Q: What surface does this nanobody cover on its target, SsrA-binding protein from Mycoplasmatota?

The target sequence is: MSKVIVKNKFAKSDYEIASTYICGISLLGWEVKSIRAGNVKLTNAFCSISNKNELWLNNANVSQYMLVKCEPYRSRKLLMHKKEILRLKNELDRNALTLIPLSIFWSKNKIKVEIASVKHLKKYDKRQKIKKEEQNKIIKKIIY

The starting binder is: EVQLVESGGGLVQAGGSLRLSCVASGITISNDLLAWYRQPPGNERDWVATIYKRQLYYADSVKGRFTVSRDNAKNTLYLQMNSLEPEDTATYYCWDLESKIWGQGTLVTVSS

Here is the predicted structure of the unmutated complex.
């Protein structure tokens, strides 16, 4: 049975999800303790694939646990078979997708990361959303 | 030898602007994950902004005021800092994930 530790709260509002994947994660000892305590945030976090075909989780904030000196935004290696990383890299490049974390969760005493290939909402789509919100504000002013 | 060298720091009044540069040598940064961090006096290093391919990311504290960009021809990372506040006073560092190196930093002081 798995248990969610943290979700990327705004992932669905900013992105259209194409595919999802489950990864392990390489953590320092203090990071494991902090994540177990729920001291982790995925706001502004994203994933990358390096030139060495390594999968990385970037800008995930793991808050300091007690007195341990730390780097809260340290990039952390995600664990996925190299063949799967290469397939994912091709999918991202071919389809102009980006890679973000959706959640961090427990599975059988191991910390796992759910990641997703996503399409970012375009500037035009955001402008249409803003335009609709402005029109709704104008209508409210007229009524009130 | 792989090096990142920051420049463009200095003293500026609140509400002012500065543009930081990070020149890379010994590597080509065109597709690398590059980031700006800052270390306020007496505090830990904190994340500011990241560029990866065409993706731009900002800390909430600088969103809307700072812009990260890259000039591949000059092998240079930039941070345009507008509407500076005294809380932005820090030593600013650039970081390259592929090589895992830091620059030496450039000091930005924002006076009230």
């Amino acid at each position: 049975m798995s248990k969610v530790i943290v979700k990327n709260k705004f992932a669905k509002s900013d992105y259209e999800i194409a595919s999802t994947y489950i990864c392990g994660i390489s953590l320092l000892g203090w990071e494991v303790k902090s994540i177990r305590a729920g001291n982790v945030k995925l706001t502004n976090a994203f994933c990358s694939i390096s030139n060495k075909n390594e999968l990385w989780l970037n800008n995930a904030n793991v808050s300091q646990y007690m007195l341990v000196k730390c780097e809260p935004y340290r990039s952390r290696k995600l664990l996925m078979h190299k063949k799967e990383i290469l397939r994912l890299k091709n999918e991202l490049d071919r389809n102009a997708l980006t890679l973000i974390p959706l959640s961090i969760f427990w599975s059988k005493n191991k910390i796992k990361v759910e990641i997703a290939s996503v399409k970012h909402l375009k500037k035009y789509d955001k402008r249409q959303k803003i335009k609709k919100e402005e029109q709704n504000k104008i209508i409210k002013k007229i009524i009130y | 030898e792989v090096q990142l060298v920051e420049s463009g720091g200095g003293l500026v009044q609140a509400g002012g602007s500065l543009r930081l540069s990070c020149v890379a040598s010994g590597i080509t940064i065109s597709n690398d994950l590059l980031a700006w961090y800052r270390q306020p006096p007496g505090n830990e290093r904190d994340w500011v902004a990241t560029i990866y391919k065409r993706q731009l990311y900002y800390a909430d504290s600088v969103k809307g005021r700072f812009t990260v960009s890259r000039d591949n021809a000059k092998n240079t990372l930039y941070l345009q800092m507008n509407s500076l506040e005294p809380e932005d006073t820090a030593t600013y560092y650039c970081w390259d994930l592929e090589s895992k190196i830091w620059g030496q930093g450039t000091l930005v002081t924002v006076s009230s």

A: It covers several strands, their neighbouring loops and part of a helix. With each chain numbered sequentially, rather than by an antibody scheme, the target offers the aromatic Phe46 and Trp56, polar residues such as Asn51 and Thr98, and the acidic Asp93. All structures and outcomes here are computed rather than measured, with each effect coming from a comparison of predicted interfaces. Each candidate faces the incumbent, the best design so far.

Q: Binder Tyr57, in CDR2, rests against target Phe46. Does Tyr57 to Met reduce the binder's affinity?

A: Yes, predicted affinity falls sharply, and the candidate has no reliable placement on the target. A flexible methionine may be a poor substitute for a flat ring beside target Phe46.

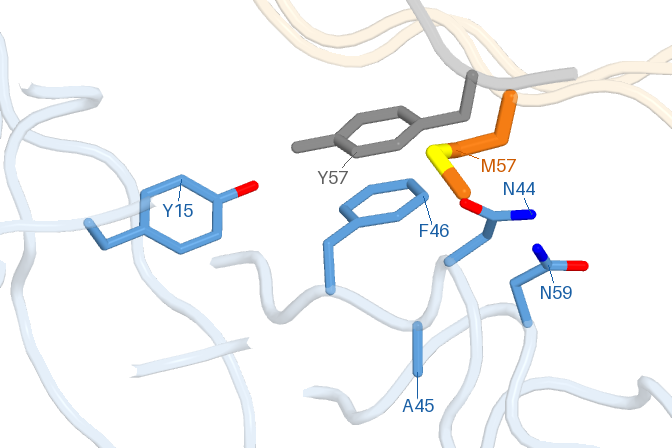
Binder Tyr57 to Met, with the old side chain gray, the new one orange, and target residues including Phe46 blue. Each close-up shows one of several predicted models, with close polar atoms joined by dashes; the discussion ignores those that don't recur across predictions.

Q: Binder Gln55 touches target Thr98. What does Gln55 to Ser do to affinity, together with Tyr57 to Phe beside target Phe46?

A: The pair lowers predicted affinity. The bound arrangement is uncertain, and neither mutation can be singled out as the cause.

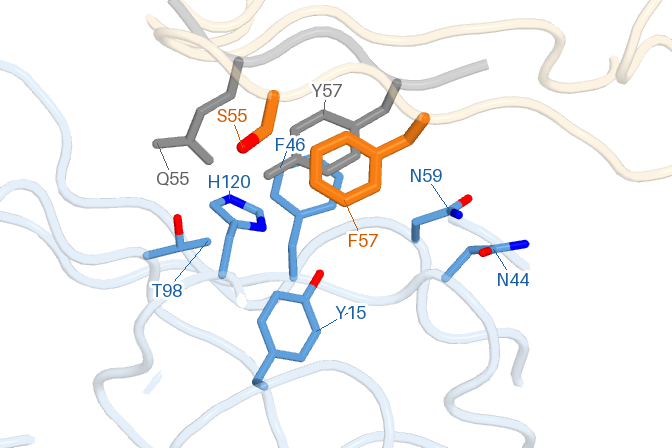
Binder Gln55 to Ser and Tyr57 to Phe, with target Phe46 and Thr98.

Q: Binder Lys53 forms a salt bridge with target Asp93. How would binding shift with Lys53 to Arg plus Tyr57 to Phe?

A: It would be expected to weaken. The charge and the ring are both preserved, but there are no dependable contacts to explain the loss.

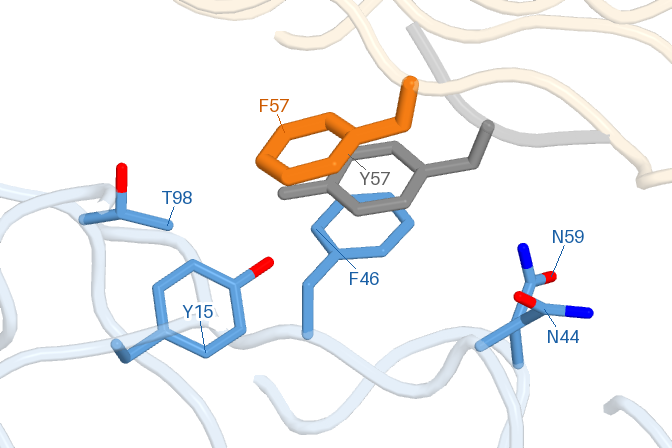
Binder Tyr57 to Phe, with target Asn44, Phe46 and Thr98.

Q: Does Lys53 to Arg alone, at that bridge to target Asp93, reduce affinity?

A: Yes, modelled affinity decreases, with no clear binding geometry. Arginine is longer than lysine and ends in a broad, flat group, so this site may depend on shape as well as charge.

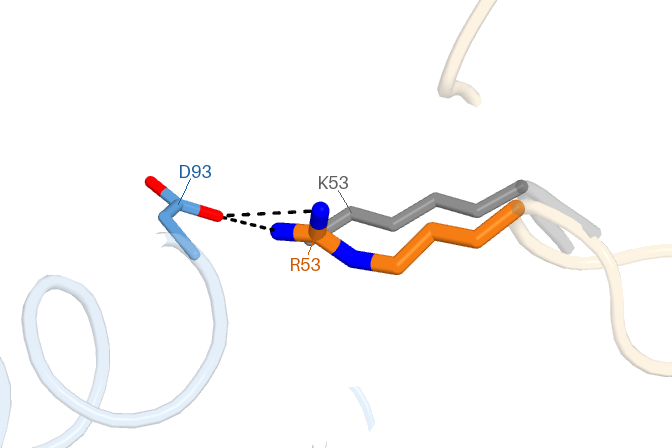
Binder Lys53 to Arg, with target Asp93.

Q: Binder Leu33, in CDR1, lies against target Phe46 and Asn58. What does Leu33 to Ile do to affinity?

A: It lowers predicted affinity greatly and leaves the binder's position unresolved. Isoleucine is the same size as leucine but branches closer to the backbone, which may spoil the fit against target Phe46.

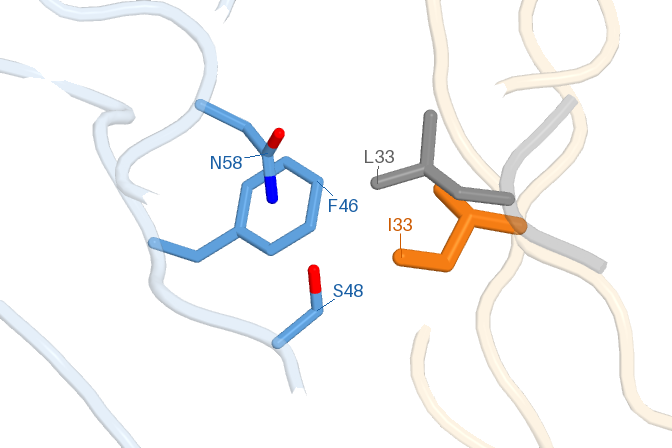
Binder Leu33 to Ile, with target Phe46, Ser48 and Asn58.

Q: Binder Tyr52, in CDR2, touches target Phe46 and Ser48 and hydrogen-bonds to the backbone of target Ile49. How would binding shift with Tyr52 to Trp?

A: The prediction is that it would weaken. No trustworthy structure emerges, so it is only a guess that the larger ring is awkward to accommodate in this version of the binder.

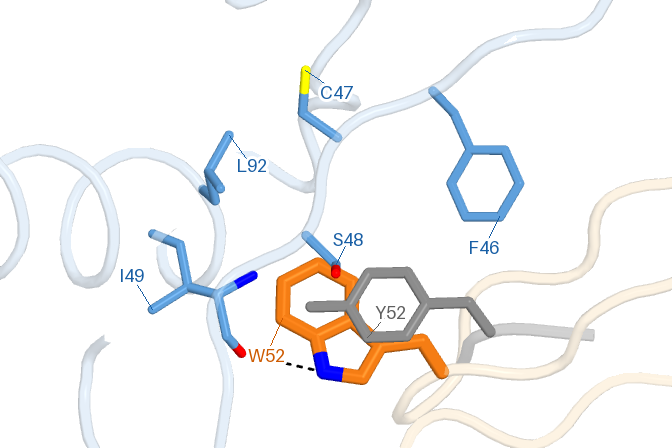
Binder Tyr52 to Trp, with target Phe46, Ser48 and Ile49.

Q: Does combining Lys53 to Arg with Gln55 to Ser, at the contacts with target Asp93 and Thr98, reduce affinity?

A: Yes, computed affinity decreases, and the docking is uncertain. The arginine is unfavorable alone, so this says little about the serine.

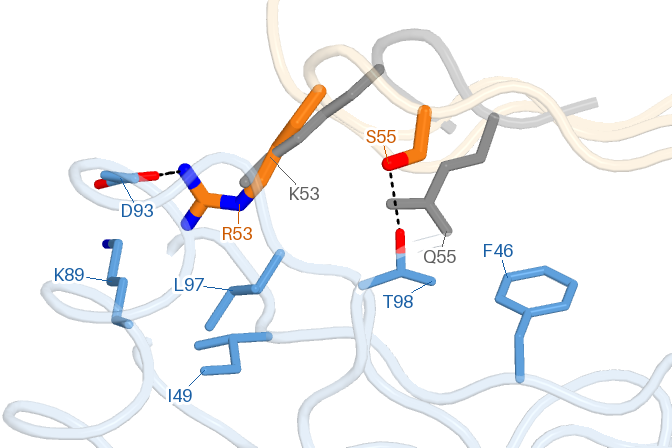
Binder Lys53 to Arg and Gln55 to Ser, with target Asp93 and Thr98.

Q: Binder Tyr52 and Tyr57 both meet target Phe46. What do Tyr52 to Trp and Tyr57 to Phe do together?

A: They lower predicted affinity. Keeping both positions aromatic is apparently not enough, though the complex is too poorly defined to show why.

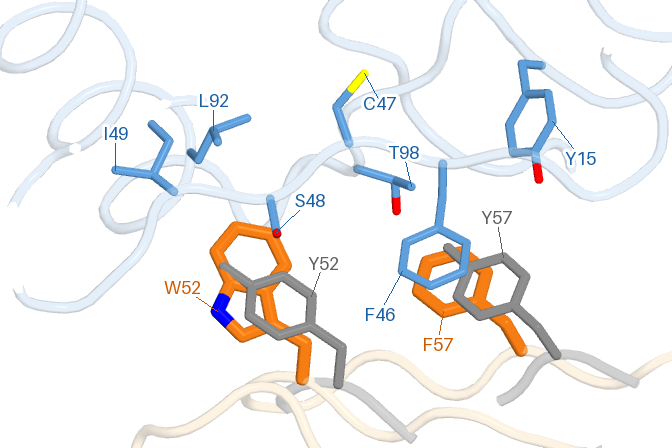
Binder Tyr52 to Trp and Tyr57 to Phe, with target Phe46, Ile49 and Thr98.

Q: How would binding shift with Tyr52 to Trp and Lys53 to Arg, replacing the partners of the target's Ile49 backbone and Asp93?

A: It would likely weaken, according to the prediction. Binder Trp52 keeps the backbone hydrogen bond and touches target Ser48, Ile49 and Leu92, while Arg53 keeps the salt bridge. Binder Gln55 gains a hydrogen bond to the backbone of target Leu97. However, binder Leu33 loses target Asn58, and binder Trp47 loses target Tyr73, so local gains may come at a cost elsewhere. The starting design remains the incumbent.

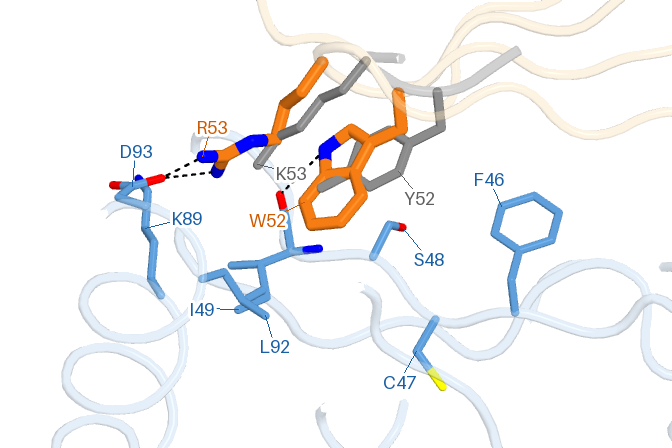
Binder Tyr52 to Trp and Lys53 to Arg, with target Ile49, Leu92 and Asp93.

Q: Binder Thr50, in CDR2, sits against target Phe46, as does binder Tyr57. Does Thr50 to Ser with Tyr57 to Phe reduce affinity?

A: No, predicted affinity increases, and this candidate becomes the incumbent. Both new residues touch target Phe46, and Phe57 also reaches target Thr98, to which binder Gln55 now hydrogen-bonds. Binder Asp32 loses its hydrogen bond to target Asn51, and binder Tyr52 leaves target Phe46. Trimming a methyl and a hydroxyl may let the ring settle better, but the serine is not tested alone, so the credit belongs to the pair.

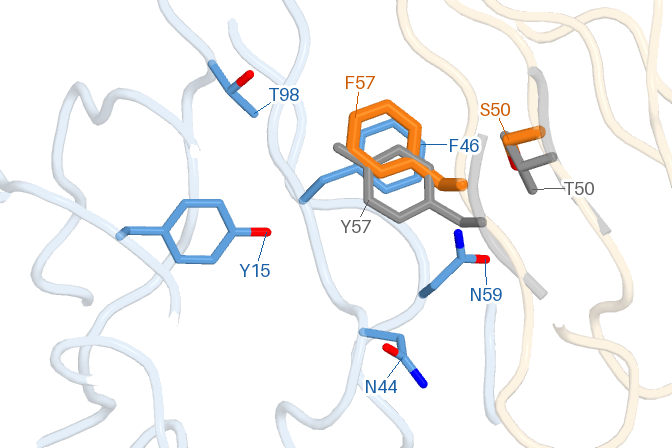
Binder Thr50 to Ser and Tyr57 to Phe, with target Phe46 and Thr98.

Q: In this incumbent, binder Leu33 still touches target Phe46 and Asn58. What does Leu33 to Ile do here?

A: It lowers modelled affinity steeply, again without a credible bound arrangement. The same result in two backgrounds suggests that leucine's shape matters, and it stays.

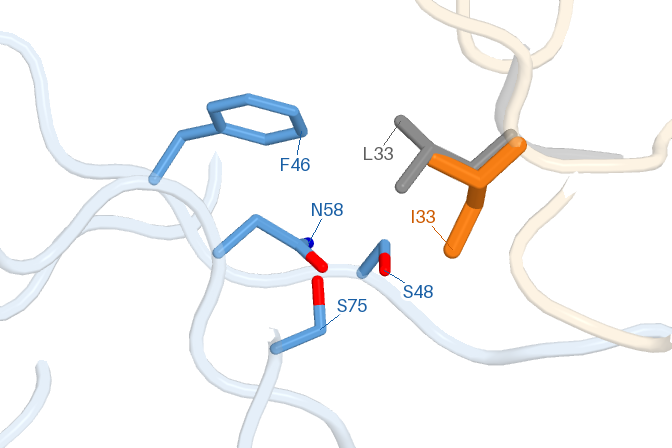
Binder Leu33 to Ile, with target Phe46, Asn58 and Ser75.

Q: Binder Asp32, in CDR1, now rests against target Ser50. How would binding shift with Asp32 to Asn?

A: It would probably not shift, as the predictions are about level. Asn32 hydrogen-bonds to target Asn51 instead, perhaps an even trade, and the negative charge seems dispensable. The incumbent keeps Asp32.

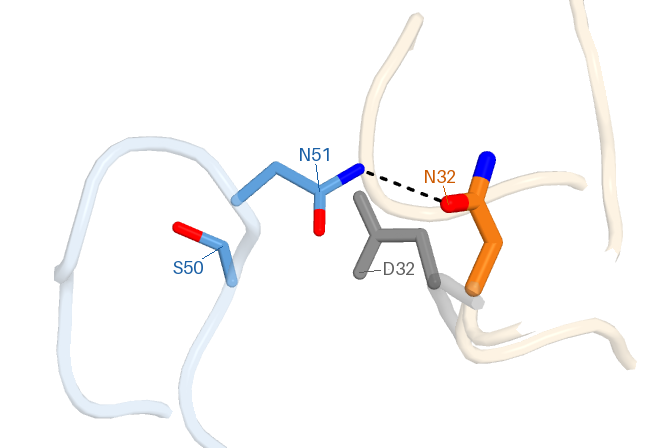
Binder Asp32 to Asn, with target Ser50 and Asn51.

Q: Binder Glu98, in CDR3, hydrogen-bonds to target Asn51 and touches target Lys52, while binder Lys53 pairs with target Asp93. Does Lys53 to Tyr with Glu98 to Trp reduce affinity?

A: Yes, predicted affinity drops a long way, and the binder cannot be placed with confidence. Bulky aromatics probably suit these polar partners poorly, and tyrosine cannot supply the salt bridge, but each mutation's share is unknown.

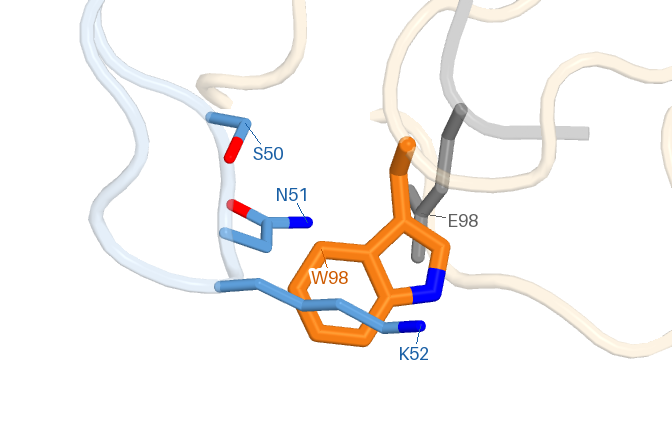
Binder Glu98 to Trp, with target Ser50, Asn51 and Lys52.

Q: Binder Tyr52 still meets target Ser48 and the Ile49 backbone, whereas binder Arg54 has no consistent partner on the target. What do Tyr52 to Trp and Arg54 to Lys do to affinity?

A: They raise it in the prediction, and both pass into the incumbent. Trp52 retains those contacts and adds packing against target Ile49, while Lys54 finds no lasting contact either. Tryptophan offers a broader ring while still donating a hydrogen bond, which plausibly helps. Yet it is unfavorable alone in the starting design, so any benefit seems to depend on binder Ser50, Phe57 or Lys54.

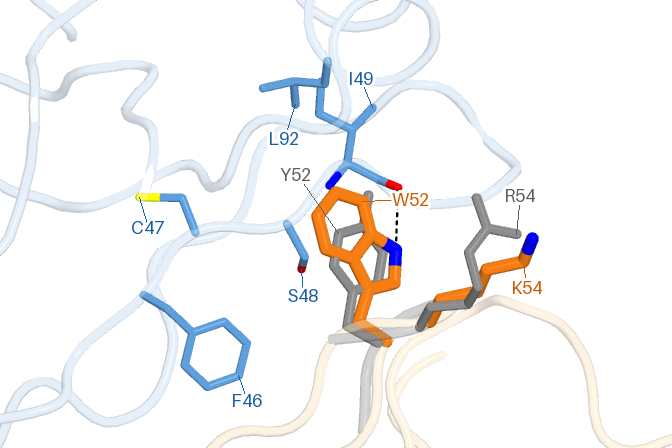
Binder Tyr52 to Trp and Arg54 to Lys, with target Ser48, Ile49 and Leu92.

Q: Binder Leu97, in CDR3, leans on target Trp56. How would binding shift with Leu97 to Phe?

A: It would be expected to strengthen, and the mutation is carried forward. Phe97 still meets target Trp56, where one ring may fit better against another. Elsewhere, binder Trp52 reaches target Leu92, binder Gln55 hydrogen-bonds to the backbone of target Leu99, and binder Asp32 exchanges target Ser50 for a hydrogen bond to target Asn51. Binder Leu33 and Trp47 lose target Asn58 and Tyr73 respectively, so those contacts appear not to be essential.

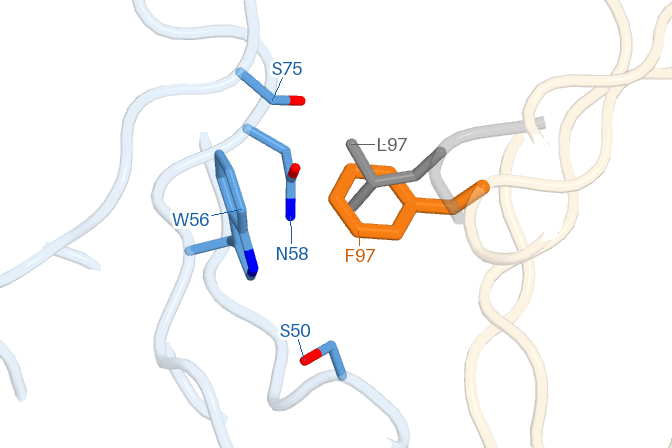
Binder Leu97 to Phe, with target Trp56 and Asn58.

Q: Binder Gln55 now touches target Thr98 and hydrogen-bonds to the backbones of target Leu97 and Leu99. Does Gln55 to Ser reduce affinity?

A: No, computed affinity increases, and the serine is kept. It gives up those backbone bonds but both touches and hydrogen-bonds to target Thr98, while binder Trp47 gains contact with target Phe46. A short polar side chain may fit more closely and cost less to hold still. The earlier candidates with this serine have other mutations and a different background, which may explain their losses.

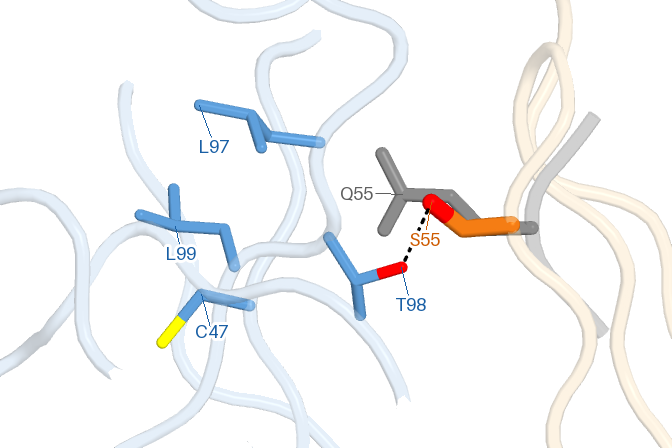
Binder Gln55 to Ser, with target Leu97, Thr98 and Leu99.

Q: Which design is best overall?

A: The one carrying Thr50 to Ser, Tyr52 to Trp, Arg54 to Lys, Gln55 to Ser, Tyr57 to Phe and Leu97 to Phe. Its predicted binding is far better than the starting design's, and its interface is modelled with confidence.

Its sequence is: EVQLVESGGGLVQAGGSLRLSCVASGITISNDLLAWYRQPPGNERDWVASIWKKSLFYADSVKGRFTVSRDNAKNTLYLQMNSLEPEDTATYYCWDFESKIWGQGTLVTVSS

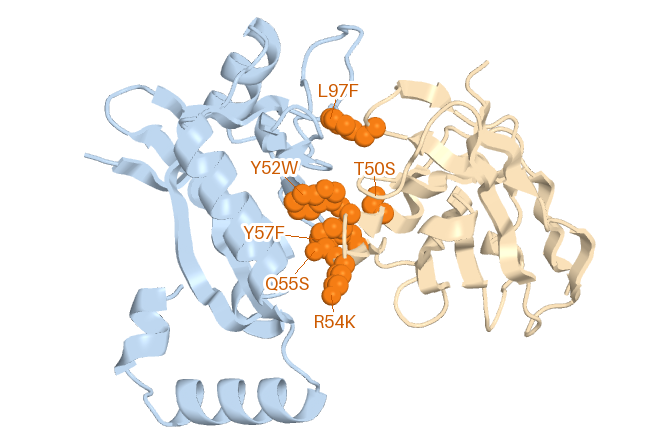
The whole final complex, with the target pale blue, the binder pale orange, and side chains that differ from the start as orange spheres.

Q: What does this target want from a binder?

A: The predictions favor close packing around target Phe46, supplied by binder Leu33, framework Trp47, and a small Ser50 paired with an aromatic Phe57. They also favor an aromatic at binder position 97 against target Trp56. At binder position 52, they support a ring that can hydrogen-bond to the target's Ile49 backbone, with tryptophan favored only alongside other changes.

Among the polar contacts, they favor binder Lys53 opposite target Asp93 and, in the final background, a short Ser55 beside target Thr98. Binder Asp32 and Glu98 hydrogen-bond to target Asn51, and position 32 tolerates asparagine where tested.

In the binder, they argue against isoleucine at 33, methionine at 57, arginine at 53, and replacing both Lys53 and Glu98 with aromatics. Even conservative mutations can be costly on this surface, and one that is unfavorable in one background can belong to a better design once its neighbours change.